Replacements in a minibinder against a coral WSC domain-containing protein

Target, from Scleractinia: MKFFCFSTTASIQVAKGCYRDRSGSGRAMPDLLASYRKNGLDWSNLDETVIQKCRKEAEERGFKCFGIQFYGECWSGLNACDTYDKYGQSDECFCTSDVSLNSTFPKYQPSENCLGPVGGRWANFVYKLREV

Starting binder: MVTSPEGKELLRRFEAVAYRVDGNFIVALAILQRDGAPEEDIAFVSDQFEKSIEAMDAIRKKVFGVDPPSPQ

Predicted structure:
């Protein structure tokens, strides 16, 4: 059997979980790198059109953590890996599985298989890039 | 600013409804996009979603005294 499928052998990012953030100068993840909700995201594929795009934005800037807020906002910062949990854990993150097309995105729970979680209105779902 | 127990309960109910409204827009957009609907129809529904968000953010600030965490 021949394998020319090059998946990255290590995860490109590791999920850190769902954390509260706030508006204004006290944001735990202060740098808005991109906002995808009004810029051509595909709601049936948030992993590729939000999460992976946000990861690439963070990588390009040398940032080691990024968070998805409000379904399609990409937040980060130079010190985001140290500050993302500043306001504590949140319940306002959501799974983006294709089955969520039934009526609402299901709430994220750590013990469940959950495709590419994203944050809701009041939370970042935080990912950490793996060291190269 | 919400300070009373009744006001806090109303805010919690408001946010539960906002979550469901968001979900309805998201499902509609996902279906339109997956089915290859015209770009102008996708853009129309997306624009209505953003207007819904703006209206709910205005209520959050004006009525409940809560600033949204996302930029305007």
């Amino acid at each position: 059997m021949k394998f020319f499928c090059f998946s990255t052998t290590a995860s490109i990012q590791v999920a850190k979980g769902c954390y509260r953030d706030r508006s204004g100068s006290g944001r735990a993840m202060p740098d808005l790198l991109a906002s995808y909700r009004k810029n051509g995201l595909d709601w049936s594929n948030l992993d590729e059109t939000v999460i992976q795009k946000c990861r690439k934005e963070a990588e390009e800037r040398g940032f080691k953590c990024f968070g998805i807020q409000f379904y399609g906002e990409c937040w980060s910062g130079l010190n985001a890996c140290d500050t993302y949990d500043k306001y504590g854990q949140s319940d306002e993150c959501f799974c983006t599985s294709d089955v969520s097309l039934n009526s609402t995105f299901p709430k994220y729970q750590p013990s469940e298989n959950c495709l590419g979680p994203v944050g809701g209105r009041w939370a970042n779902f935080v990912y950490k890039l793996r060291e190269v | 600013m919400v300070t009373s127990p009744e006001g806090k309960e109303l805010l919690r109910r408001f946010e539960a409804v906002a979550y469901r409204v968001d979900g309805n827009f998201i499902v509609a957009l996902a279906i339109l996009q997956r089915d290859g609907a015209p770009e102008e129809d996708i853009a129309f529904v997306s624009d209505q979603f953003e207007k819904s968000i703006e209206a709910m953010d205005a209520i959050r600030k004006k009525v409940f005294g809560v600033d949204p965490p996302s930029p305007q």

All structures and changes in binding described here come from computation, not from experiment.

What does R20Y+I26M, in the binder's first helix, do to the parent sequence, meaning the best design so far?

Result: Predicted binding is essentially unchanged, and the parent stays. M26 lies against the target's W43, Y71 and F105 just as I26 does, suggesting that either greasy side chain can fit among these rings. R20 only grazes the target's T104, and Y20 finds no lasting partner.

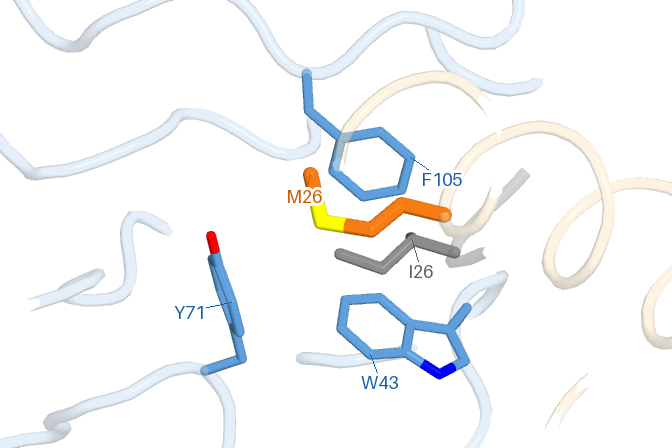
I26M beside the target's W43, Y71 and F105, with the old side chain gray, the new one orange and target residues blue. Only one of the repeated predictions is pictured each time, with dashes for its possible hydrogen bonds; the text follows the consensus of the predictions, so the two can differ.

How does a mutant with E15R+E50P, one replacement in each of the first two helices, compare?

Result: It scores below the parent sequence and is dropped. R15 gains a salt bridge to the target's E92 and rests against W122. However, proline gives up E50's salt bridge to the target's R37 and its contact with K38. That loss, perhaps with strain from a helical proline, seems to outweigh the gain.

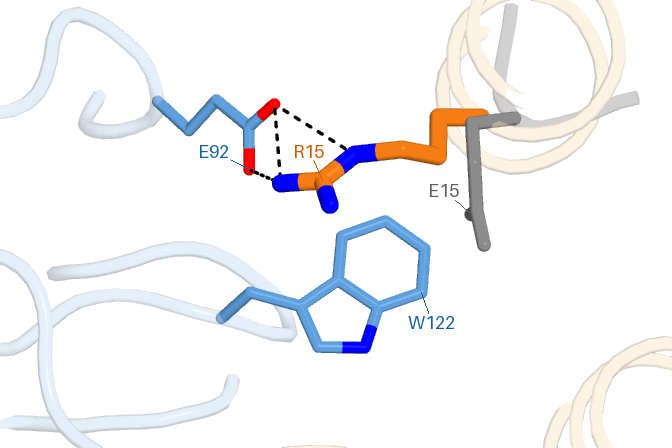
E15R with the target's E92 and W122.

What follows from G23Q in the first helix together with F49I in the second?

Result: Predicted affinity falls sharply, so neither is kept. Q23 makes fuller contact with the target's T104 than glycine does, but I49 loses the hold that F49 has on the target's W43. The missing aromatic contact is a plausible cause, though crowding by glutamine could contribute.

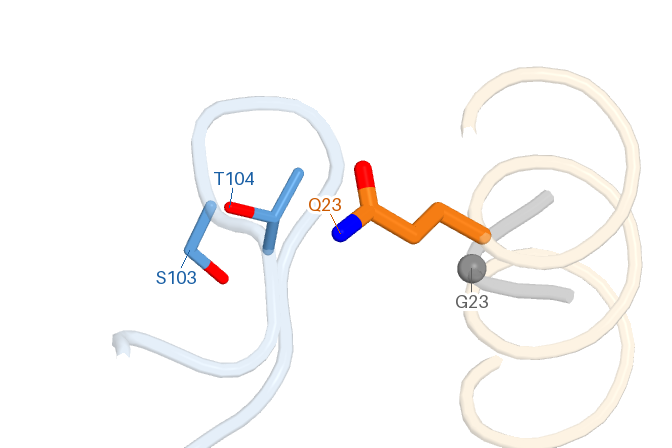
G23Q with the target's S103 and T104.

How does I31K+D57N, again spanning both helices, fare?

Result: Predicted binding is improved, and this mutant becomes the parent sequence. Position 31 stays clear of the target, while N57 gives up aspartate's salt bridge to the target's R121. Elsewhere, the binder's Y19 and R20 gain contact with the target's F105, and Y19 hydrogen-bonds to the backbone of C93, but the binder's D22 leaves Y71 and I26 leaves W43. These mixed shifts do not clearly explain the gain.

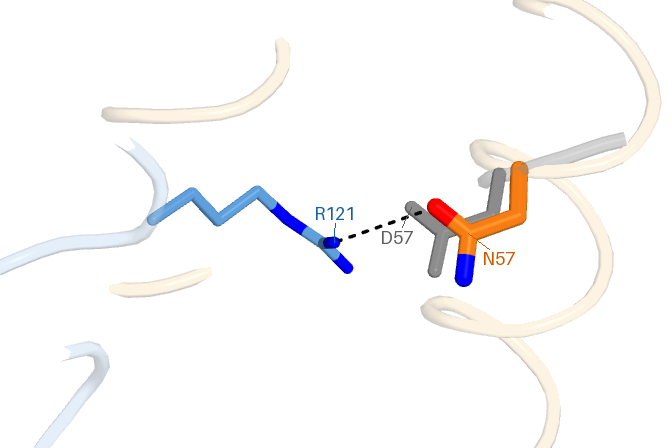
D57N with the target's R121.

What happens with Y19D in the first helix and M56F in the second?

Result: The mutant scores above the parent sequence and replaces it. Y19 lies against the target's E92, F94 and F105 and bonds to the C93 backbone. D19 still touches F94 and forms salt bridges to the target's K107 and R121, which probably outweigh repulsion from nearby E92. The binder's D22 and I26 also recover Y71 and W43. M56 only skims the target's R121 and F56 has no regular partner, but an indirect contribution remains possible.

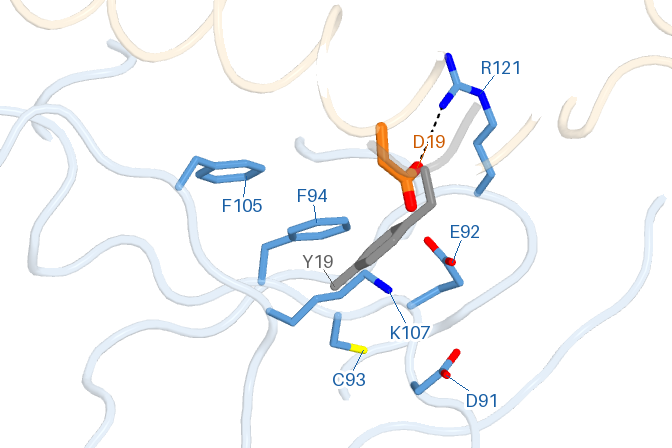
Y19D among the target's E92, C93, F94, F105, K107 and R121.

What is the effect of D19H combined with P69T in the binder's tail loop?

Result: Predicted binding is greatly reduced, and the parent stands. H19 touches the target's E92 and F94, but this mostly neutral side chain makes neither salt bridge. P69 nestles against the target's F70, R121 and W122, whereas T69 only brushes S23 and W122. Either loss could matter.

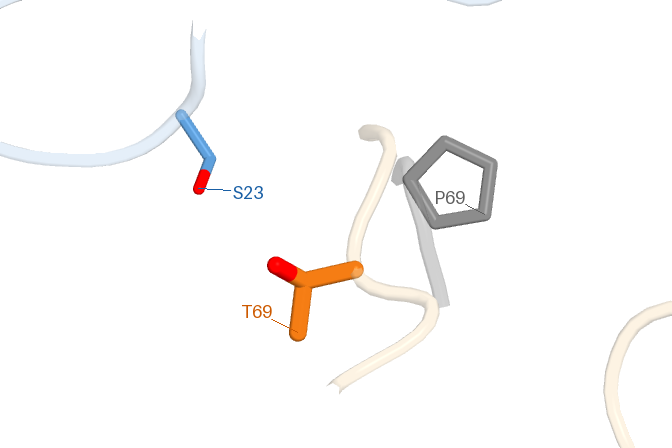
P69T near the target's S23, with the old binder overlaid on the new pose.

And if D19H is paired with N24A in the first helix?

Result: This mutant scores far below the parent sequence and is discarded. Position 24 has no persistent target contact before or after. H19 keeps the target's F94 but loses K107 and R121, and the binder's D22 again parts from the target's Y71. With P69 retained, histidine looks the likelier cause.

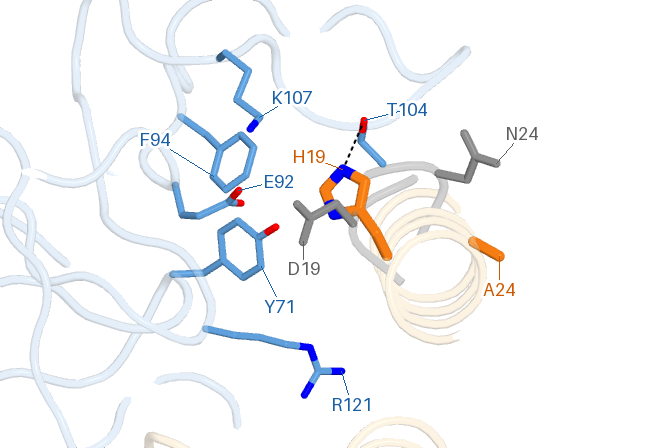
D19H+N24A with the target's Y71, E92, F94, T104, K107 and R121.

How does the binder respond to D22T in the first helix plus D67F in the tail?

Result: Predicted affinity drops steeply, and both are rejected. D22 hydrogen-bonds to the target's Y71 and pairs with R121; uncharged T22 hardly reaches Y71. The binder's D19 also loses R121. Position 67 merely grazes the target's W122 in either form, so the lost polar network is the more likely explanation.

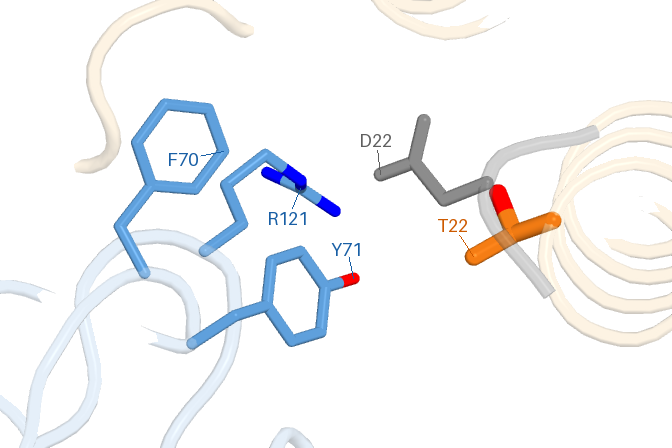
D22T with the target's F70, Y71 and R121.

What does E15L+P69E, in the first helix and tail, do?

Result: Predicted binding is reduced, leaving the parent in place. L15 loses glutamate's faint contacts with the target's R121 and W122. E69 finds a salt bridge to the target's R22 but abandons proline's seat on F70, R121 and W122. The binder's V66 and D19 lose W122 and R121, respectively. One new charge pair apparently cannot make up for all this.

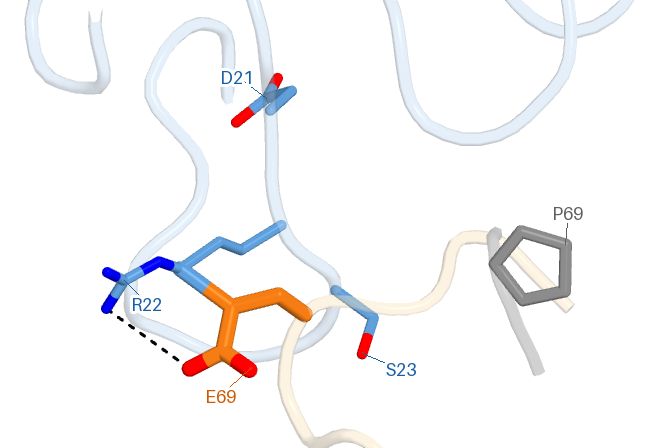
P69E near the target's D21, R22 and S23, with the old binder overlaid on the new pose.

Where does A18G+A30E, both in the first helix, stand?

Result: It scores well below the parent sequence and is set aside. Position 18 still skims the target's R121, and E30 touches W43 and S44 as alanine does. Yet the binder's D19 loses the target's R121, and R34 loses its hydrogen bond to S100. Glycine may loosen the helix, and glutamate may be too large beside the tryptophan.

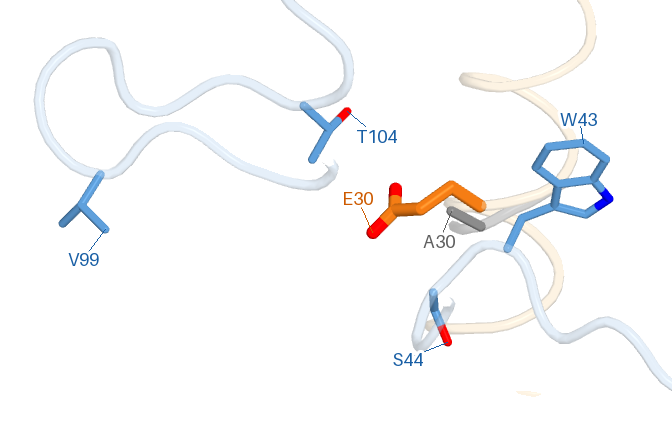
A30E with the target's W43, S44, V99 and T104.

What comes of D19P+N24S in the same helix?

Result: There is a large fall in predicted affinity, so the parent is retained. P19 loses both salt bridges and the target's F94, keeping only a glancing contact with E92. Proline also lacks the backbone NH that supports a helix. Position 24 remains out of contact, which points toward position 19.

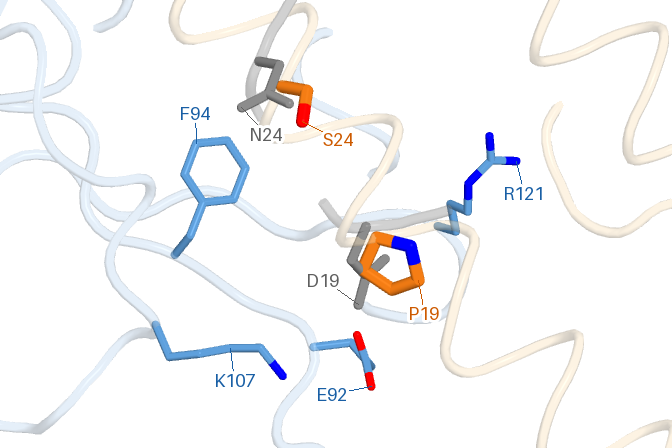
D19P+N24S with the target's E92, F94, K107 and R121.

How does D19Y, restoring the starting residue, fare alongside Q33I farther along the helix?

Result: Predicted binding is much reduced, and the mutant is dropped. Y19 touches the target's E92, F94, G120 and R121 and bonds to the R121 backbone, but cannot form salt bridges. I33 touches the target's S44, losing glutamine's contact with D42 and its hydrogen bonds to the backbone of L41 and W43. Added surface contact seems a poor trade for these polar links.

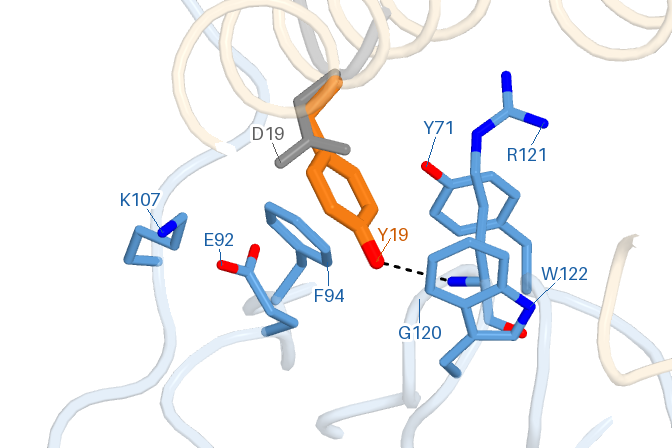
D19Y among the target's Y71, E92, F94, K107, G120, R121 and W122.

What about L29I in the first helix with R60V in the second?

Result: The mutant scores far below the parent sequence and is not kept. I29 still touches the target's W43. V60 still touches W122 and removes a positive charge near the target's R121, which might have been expected to help. However, the binder's D19, A30 and Q33 lose the target's R121, S44 and D42, respectively. Both new residues branch close to the backbone, which suits helices less well and may shift the fit.

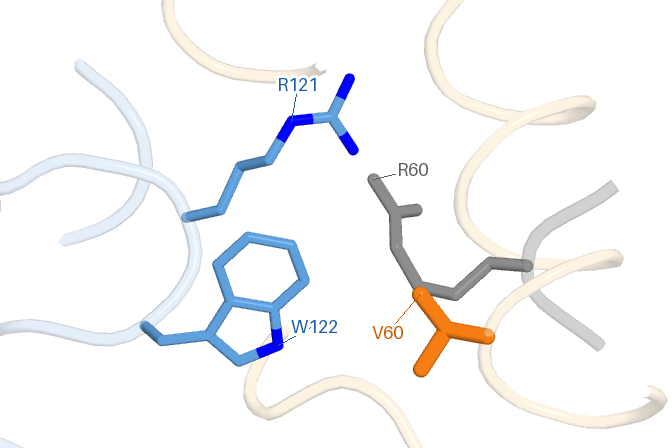
R60V with the target's R121 and W122.

What happens when neighbors in the second helix change, as in F49L+E50S?

Result: Predicted binding is severely reduced, and the parent stays. The mutant cannot be placed reliably on the target, so its contacts are unknown. In the parent, F49 rests against the target's W43 and Y71, while E50 engages R37 and K38. Leucine lacks the ring and serine the charge, so both anchors are probably weakened.

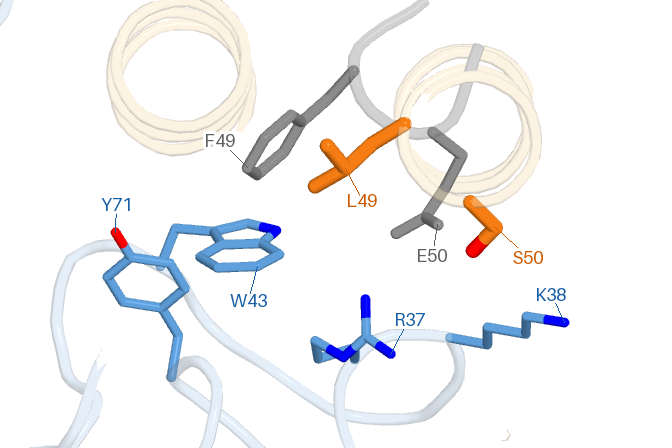
F49L+E50S with the target's R37, K38, W43 and Y71.

How does D19E+A30H, in the first helix, compare?

Result: Predicted affinity falls a long way, and neither is adopted. E19 keeps the target's F94 and K107 and remains near E92, but misses R121, hinting that length matters as well as charge. H30 touches the target's W43 and S44, yet the binder's R34 loses S100, as it does with E30. Bulk at position 30 may share the blame.

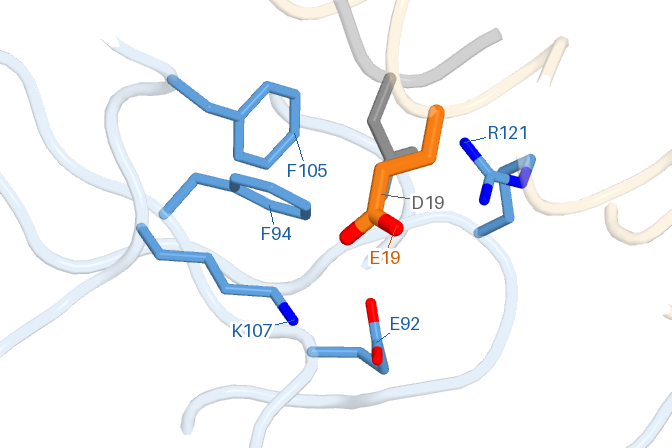
D19E with the target's E92, F94, F105, K107 and R121.

What does I26L+I53L, one isomer swap in each helix, do?

Result: It scores far below the parent sequence, which is kept. L26 retains the target's W43, Y71 and F105, and L53 retains F70 and adds R37. Farther off, the binder's Q33, R34 and V66 lose the target's L41, S100 and W122, respectively. The local contacts do not explain so large a drop; altered branching may nudge the helices.

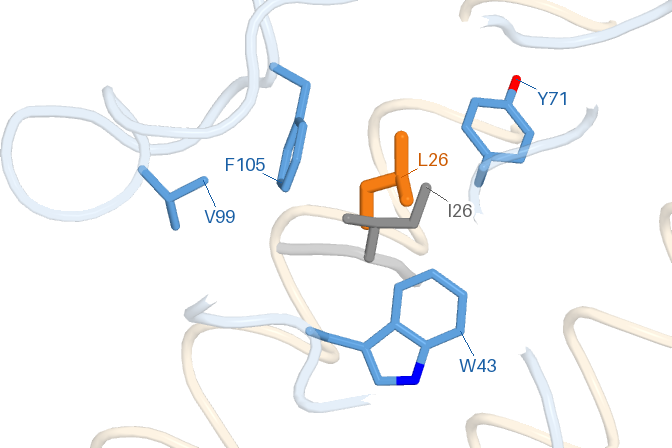
I26L with the target's W43, Y71, V99 and F105.

The best design carries Y19D+I31K+M56F+D57N, and its predicted binding is greatly improved over the start, with a confidently modelled interface.

Final binder: MVTSPEGKELLRRFEAVADRVDGNFIVALAKLQRDGAPEEDIAFVSDQFEKSIEAFNAIRKKVFGVDPPSPQ

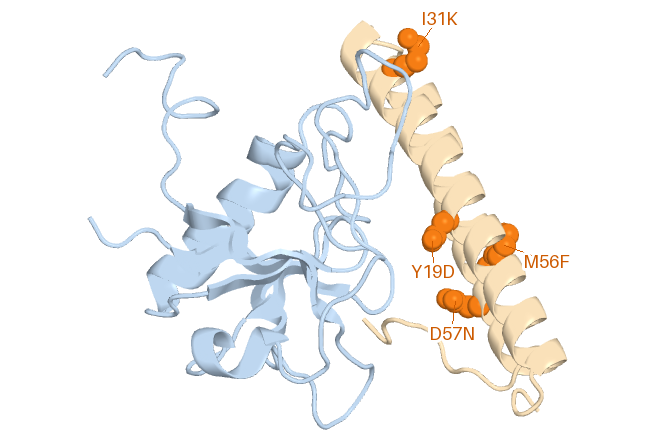
The final complex, with the target pale blue, the binder pale orange and side chains that differ from the start as orange spheres.

Since replacements come in pairs, preferences at single positions are inferences. The predictions favor a hydrophobic center: binder I26, L29, a small A30, aromatic F49 and I53 covering the target's W43, F70, Y71 and F105. Methionine appears tolerated at position 26. Around this center they favor binder aspartates at 19 and 22 for the target's K107, R121 and Y71, glutamate at 50 for R37, and glutamine at 33 for the backbone of L41 and W43. In the binder's tail, V66 and P69 cover the target's W122.

The predictions argue against removing these charges, lengthening D19, enlarging A30, losing the rings of F49 or P69, and putting proline in the helices. Even conservative swaps can be costly, while the salt bridge from binder position 57 appears dispensable.